The target is a KTSC domain-containing protein from Photobacterium, with the sequence: MINWITVESNSIRKVGYNETKNELYVDMGQRQPYCVFSEVSKYAFYHFASAESIEDHFNSHIKPVYSQVIV

The starting design is an antibody Fv, numbered sequentially along each chain: VH: QVQLQQSGPRLVRPSQTLSLTCAISGDSVTSSRIGWSWIRQSPSRGLEWLGRTLYISKWLNDYAVSVKSRITVNPDTSRNQFTLQLNSVTPEDTALYYCAREVLIEDSFILDYWGQGTLVTVSS VL: QSALTQPASVSGSPGQSITISCTGTSSDSYYMDTVTWYQQHPDKAPKVLLYYVSERASGVSSRFSGSKSGNTASLTISGLQAEDQADYHCSSEPGNDNPVFGGGTKLTVL

Predicted complex (target, then binder):
């Protein structure tokens, strides 16, 4: 089960977390597949989903830090 | 100043539901990066974290594996409080129950304010 | 059974330093980076002393310090005072798992 949270952002529509697989999902919208990141803790998800700027957090704390998996 | 005030019955019969309430003053149950949790303490098992609720645009819950099938932690935004429900209790659930505020830090929570504690006895 | 092991009791005299250990049973020492210490006086709720191994909570005396080596975190109380007599609990949040507490240590000030 993925816990989805709708966020306020220009490019990201929602963020999701699969606690069983420790996977973070990022919905970029516009008919794109989800970006999926591995080995993401639930705390990193909580920080991301509550960030003041979702886009800044994604580009500085998610994308450069975690490996993306093929969906 | 954040204060947590607990209430609820102190005696519960086996197989019934244990229900406790924690009223919050000095903060909001919907505060960003704040979790609201229940912990219990017994001589045989010490401190046991039971579960939390937290608000990030919707309510999320984390529950300890040992109680996950029986526990619910519910927020009440209109009364600025949160509750514990623990179903199907047995005498092993006899403990001193605390509510607490949790502050999200880098990779954990800190329990920085605690309620006064409620000793709940499960007995026939 | 607790995943964090603490000695059941420790004692010391006023003015001395004492150390309380908290050892994880996990082979992954990274989870010990989240160790938090709580002080609990009789009939009172726990109070946070240190978090993230060594960071002092607001208003906590510098007599309380923390460290970690491998799978063991340590709380050190220097200049022991009578009011330090209490139970001390460590906790950690290993990975995606929820918080766990050690069994607690009763400190007696002689």

All structures and effects on binding described here are computed predictions, not laboratory measurements.

The first trial makes the swap heavy E106G in CDR-H3, where the glutamate only grazes target Tyr43 and His47. The modelled interface is essentially unchanged, and the starting design remains the current lead. The glycine backbone forms a hydrogen bond to target His47, while heavy Arg33 and Ile105 each give up a bond to that residue, so gain and loss may cancel.

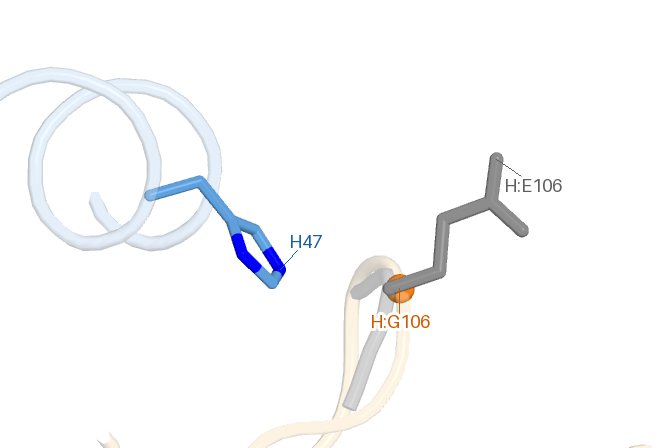
Heavy E106G beside target His47, with the old residue in gray, the new one in orange and the target in blue. Here and below, any dashes link polar atoms that lie close in one sampled model; the text follows the consensus of the predictions, so the two can differ.

Light N96Q lengthens a CDR-L3 asparagine that hydrogen-bonds to target Tyr17, Asn22 and the backbones of Glu19 and Lys42. The modelled interface holds about level, and the swap is not kept. The glutamine only rests against target Asn22, which suggests that the asparagine's particular hydrogen bonds are dispensable.

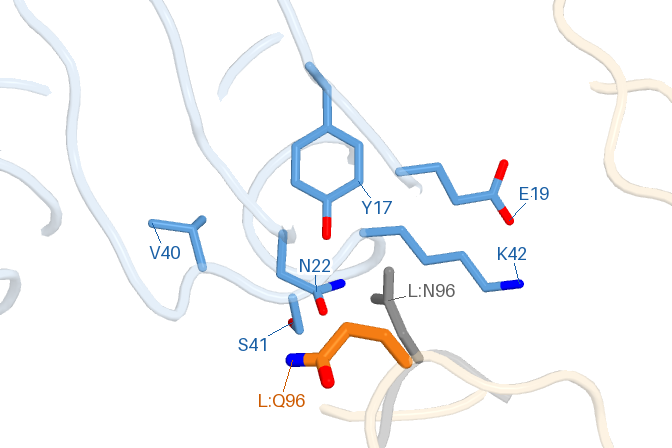
Light N96Q with target Tyr17, Glu19, Asn22 and Lys42.

The next trial pairs light V35A in CDR-L1 with light E93Q in CDR-L3. The valine has no lasting target contact, whereas the glutamate lies against target Tyr43 and hydrogen-bonds to it. The modelled interface improves, and both swaps enter the current lead. Light Ala35 stays out of contact, and light Gln93 keeps the packing without the bond. Elsewhere, heavy Asp107 and Asp62 settle against target Tyr43 and Tyr46, respectively, and heavy Lys58 bonds to target Asn3. Removing a charge may let the surfaces fit more closely, but this trial cannot separate the two swaps.

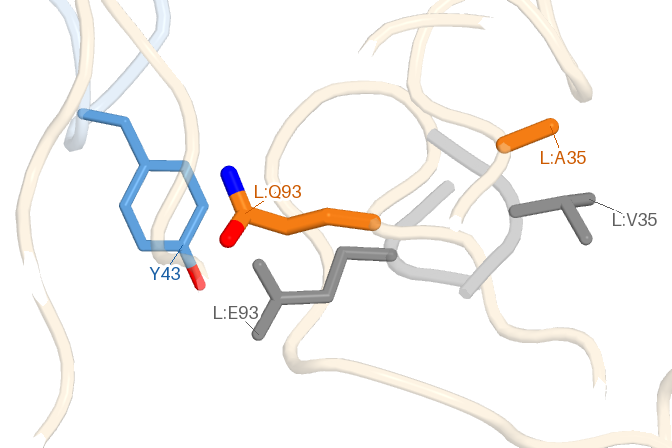
Light E93Q and V35A, shown with target Tyr43.

Light Q93E returns the glutamine lying against target Tyr43 to glutamate, leaving light Ala35 in place. With this reversal the modelled interface deteriorates, so glutamine stays. The hydrogen bond to target Tyr43 reappears, but the contacts just gained by heavy Lys58, Asp62 and Asp107 vanish. Glutamine therefore helps in its own right in this background, perhaps because a neutral amide costs less to remove from water than a carboxylate.

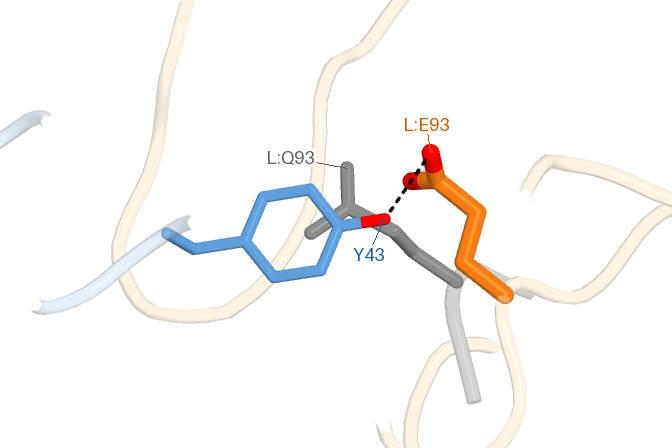
Light Q93E next to target Tyr43.

Light G95D adds an acidic side chain at a CDR-L3 glycine that brushes target Ser41 and Tyr43. The modelled interface deteriorates and the swap is dropped. The aspartate makes only glancing contact with target Asn22 and Ser41, and heavy Asp107 loses its hydrogen bond to target His47. Glycine may allow a loop shape that aspartate disfavors.

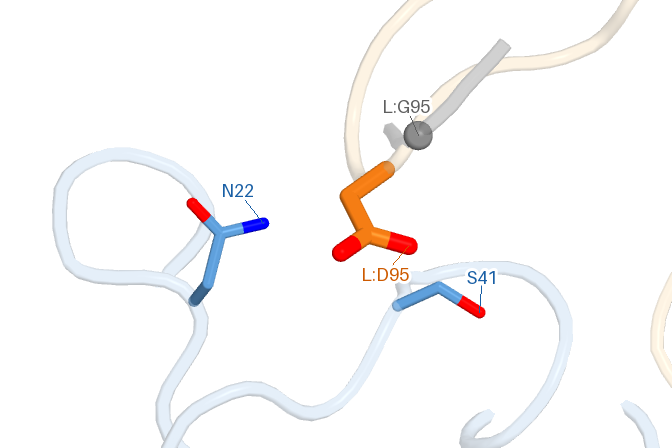
Light G95D with target Asn22 and Ser41.

In CDR-H3, heavy D107Y replaces the aspartate that sits against target Tyr43 and Ala44 and hydrogen-bonds to His47. The result is a deterioration of the modelled interface, and the current lead stands. The tyrosine leans on target Ala44 and His47 without that bond, and the backbone of heavy Glu106 also loses its bond to the histidine. Aromatic bulk appears to be a poor substitute for these polar contacts.

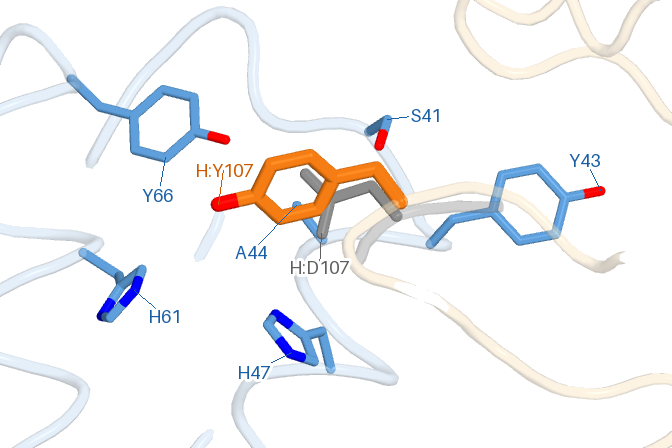
Heavy D107Y among target residues including Tyr43, Ala44 and His47.

Heavy R33F and heavy E106D are tried together. The CDR-H1 arginine hydrogen-bonds to target Ser50 and the backbone of His47, and the glutamate bonds to the same histidine through its own backbone. The modelled interface deteriorates sharply, and neither swap is kept. The variant cannot be placed reliably on the target, so its contacts are unknown. Phenylalanine's inability to replace the arginine's hydrogen bonds is a plausible cause, though the other swap may contribute.

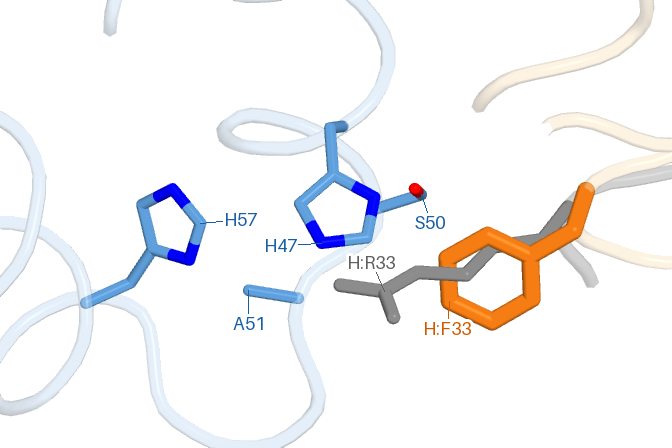
Heavy R33F with target His47, Ser50, Ala51 and His57.

Light N96L puts a hydrophobic side chain where asparagine bonds to target Tyr17, Asn22 and the Lys42 backbone. Here the modelled interface deteriorates, and asparagine is retained. The leucine rests on target Asn22 and Ser41, while heavy Asp107 loses its bond to target His47. Since glutamine also gives up the asparagine's bonds and is tolerated, the likelier problem is a branched, nonpolar group in a polar patch.

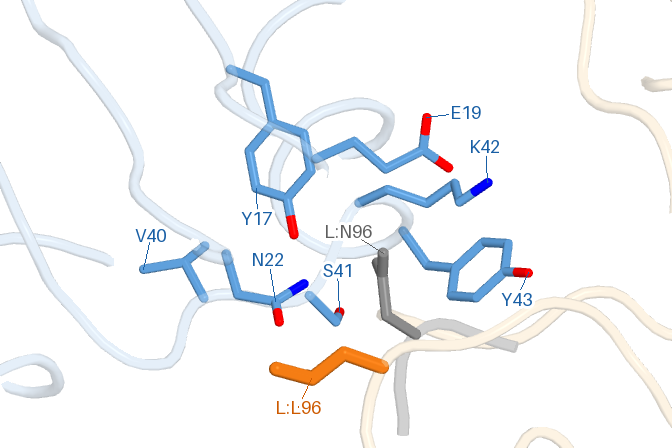
Light N96L amid target residues including Tyr17, Asn22, Ser41 and Lys42.

Heavy R52F changes a CDR-H2 arginine that has only marginal contact with target Tyr43. A large deterioration of the modelled interface follows, leaving the current lead as it is. No dependable arrangement of the complex emerges, and the arginine's sparse target contact does not explain the effect. It may instead support the neighboring binder loops.

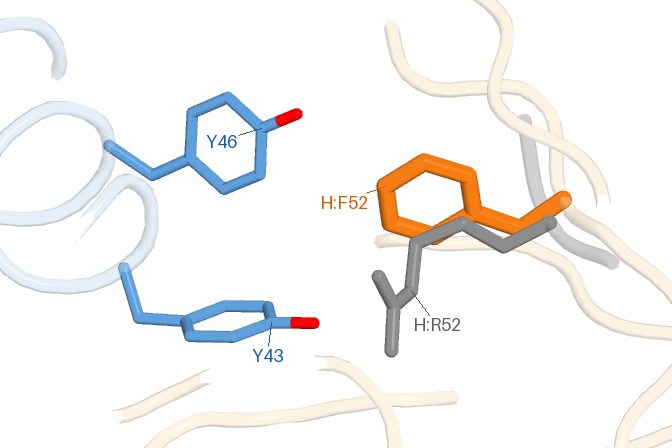
Heavy R52F laid onto the earlier design's pose, with target Tyr43 and Tyr46.

Also in CDR-H2, heavy L60F replaces a leucine that lies against target Tyr46. The modelled interface improves, making this variant the current lead. The phenylalanine keeps that contact and also reaches target Asn3, Ile5 and Phe45, while heavy Lys58 takes over from heavy Ile56 in touching target Ile5. The broader ring probably covers more of this largely hydrophobic patch, where a target strand meets the helix.

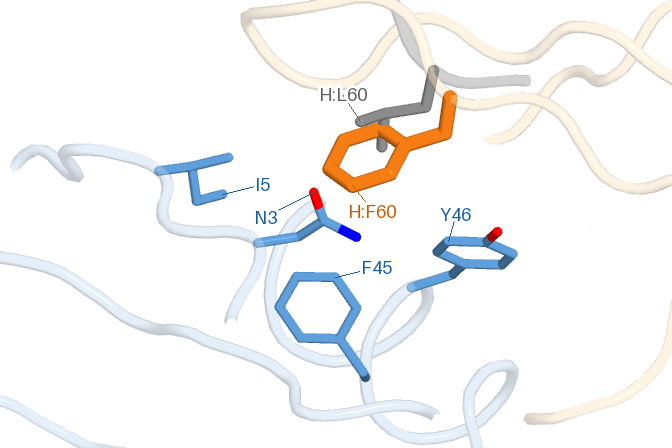
Heavy L60F with target Asn3, Ile5, Phe45 and Tyr46.

Heavy D107Y and light Q93E are now combined. Both outgoing residues press on target Tyr43, and the aspartate also touches target Ala44 and bonds to His47. As with each swap alone, the modelled interface deteriorates, and the pair is discarded. The new tyrosine merely skims target Tyr43, while the glutamate still lies against it. Heavy Arg52 gains contact with that residue, but heavy Glu106 and light Asp97 lose their backbone bonds to the target, suggesting that both CDR3 loops sit less well on the helix.

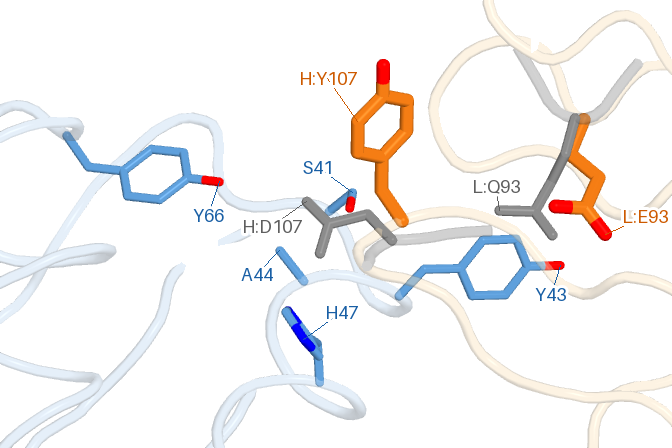
Heavy D107Y and light Q93E with target residues including Tyr43, Ala44 and His47.

Another pair, heavy K58S and light N98T, introduces short hydroxyl side chains. The lysine touches target Ile5 and bonds to the Trp4 backbone, and the asparagine bonds to target Lys42 and Tyr43. The modelled interface deteriorates, so neither is carried forward. The serine and threonine scarcely reach target Ile5 and Tyr43, respectively, and heavy Phe60 loses contact with target Asn3. Reduced reach is a likely cause, although the share of each swap is unknown.

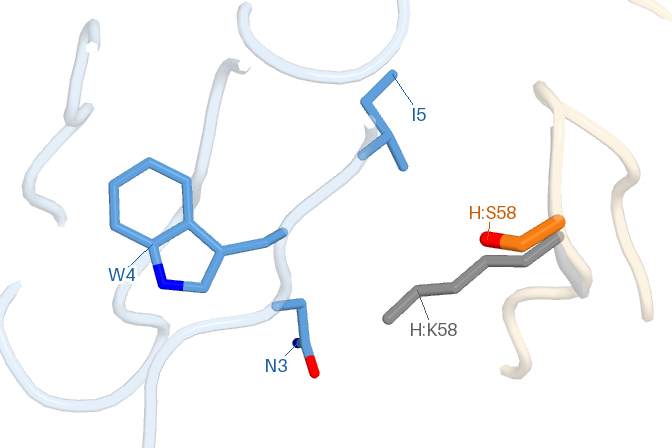
Heavy K58S beside target Asn3, Trp4 and Ile5.

Light N98L alone replaces the asparagine that hydrogen-bonds to target Lys42 and Tyr43. The modelled interface deteriorates greatly, and the asparagine stays. Leucine finds no stable target contact, and heavy Asp107 loses both its packing against target Ala44 and its bond to His47. Together with the threonine variant, this suggests a need for a polar group of suitable length here.

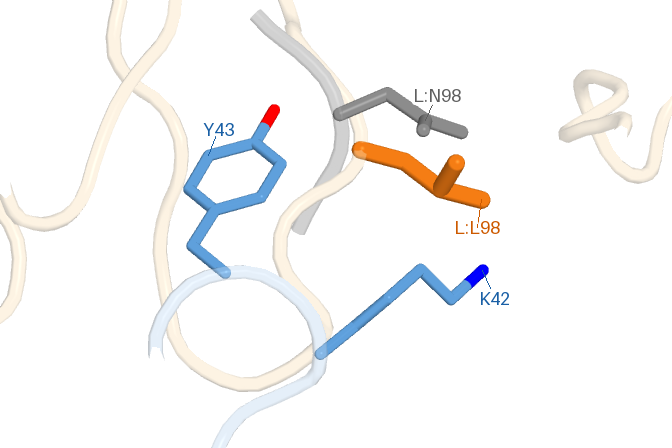
Light N98L with target Lys42 and Tyr43.

In CDR-L1, light Y30K replaces a tyrosine that has no persistent contact with the target. This time the modelled interface improves, and the swap joins the current lead. The lysine makes no lasting contact either, and heavy Lys58 loses its bond to the target Trp4 backbone. The contacts do not account for the gain.

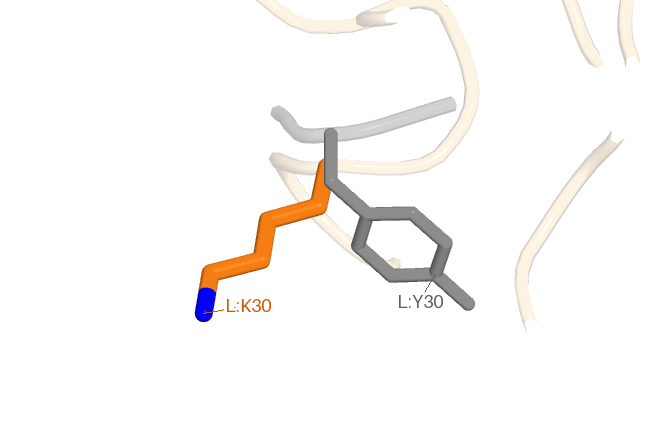
Light Y30K, with no target residue near enough to be drawn.

Heavy R33L with heavy E106H changes the arginine bonded to target Ser50 and the His47 backbone, and the glutamate whose backbone bonds to that histidine. The modelled interface deteriorates steeply, and the pair is set aside. Leucine touches target His47 and Ser50 without hydrogen bonds, while heavy His106 preserves the backbone bond. Heavy Ile56 also loses contact with target Ser50, and heavy Asp107 its bond to target His47. Because heavy position 106 tolerates glycine in the starting design, losing the arginine is the likelier cause, though that change is never tested alone.

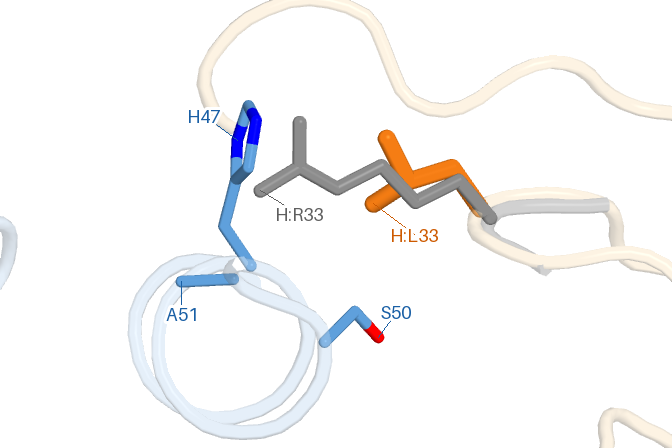
Heavy R33L with target His47, Ser50 and Ala51.

The best design of the series carries heavy L60F and light Y30K, V35A and E93Q, and its modelled interface is greatly improved over the start. Its sequence is: VH: QVQLQQSGPRLVRPSQTLSLTCAISGDSVTSSRIGWSWIRQSPSRGLEWLGRTLYISKWFNDYAVSVKSRITVNPDTSRNQFTLQLNSVTPEDTALYYCAREVLIEDSFILDYWGQGTLVTVSS VL: QSALTQPASVSGSPGQSITISCTGTSSDSKYMDTATWYQQHPDKAPKVLLYYVSERASGVSSRFSGSKSGNTASLTISGLQAEDQADYHCSSQPGNDNPVFGGGTKLTVL

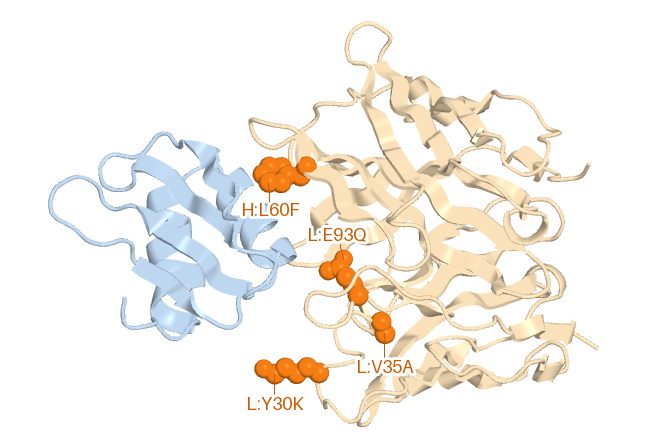
The whole final complex, with the target in pale blue, the binder in pale orange and side chains that differ from the start as orange spheres.

The predictions favor a binder that covers target Tyr43, Tyr46 and His47 with hydrophobic side chains and surrounds them with well-placed polar groups. Heavy Leu54, Ile56, Phe60, Leu104 and Phe109 supply the packing, with an aromatic ring preferred to leucine at heavy position 60. Heavy Asp62 adds a salt bridge to target Lys42 and a hydrogen bond to Tyr46.

Around target His47 and Ser50, the predictions favor aspartate at heavy position 107 and probably arginine at heavy 33. Near target Lys42 and Tyr43, they favor neutral amides: glutamine at light 93, asparagine at light 98 and either at light 96. Heavy Arg52, light Gly95 and light Lys30 are preferred to the alternatives tried despite little or no target contact. The changes to avoid, on the same computed evidence, are acidic side chains at light 93 or 95, and hydrophobic or aromatic replacements for the polar residues at heavy 33, 52 and 107 and light 96 and 98.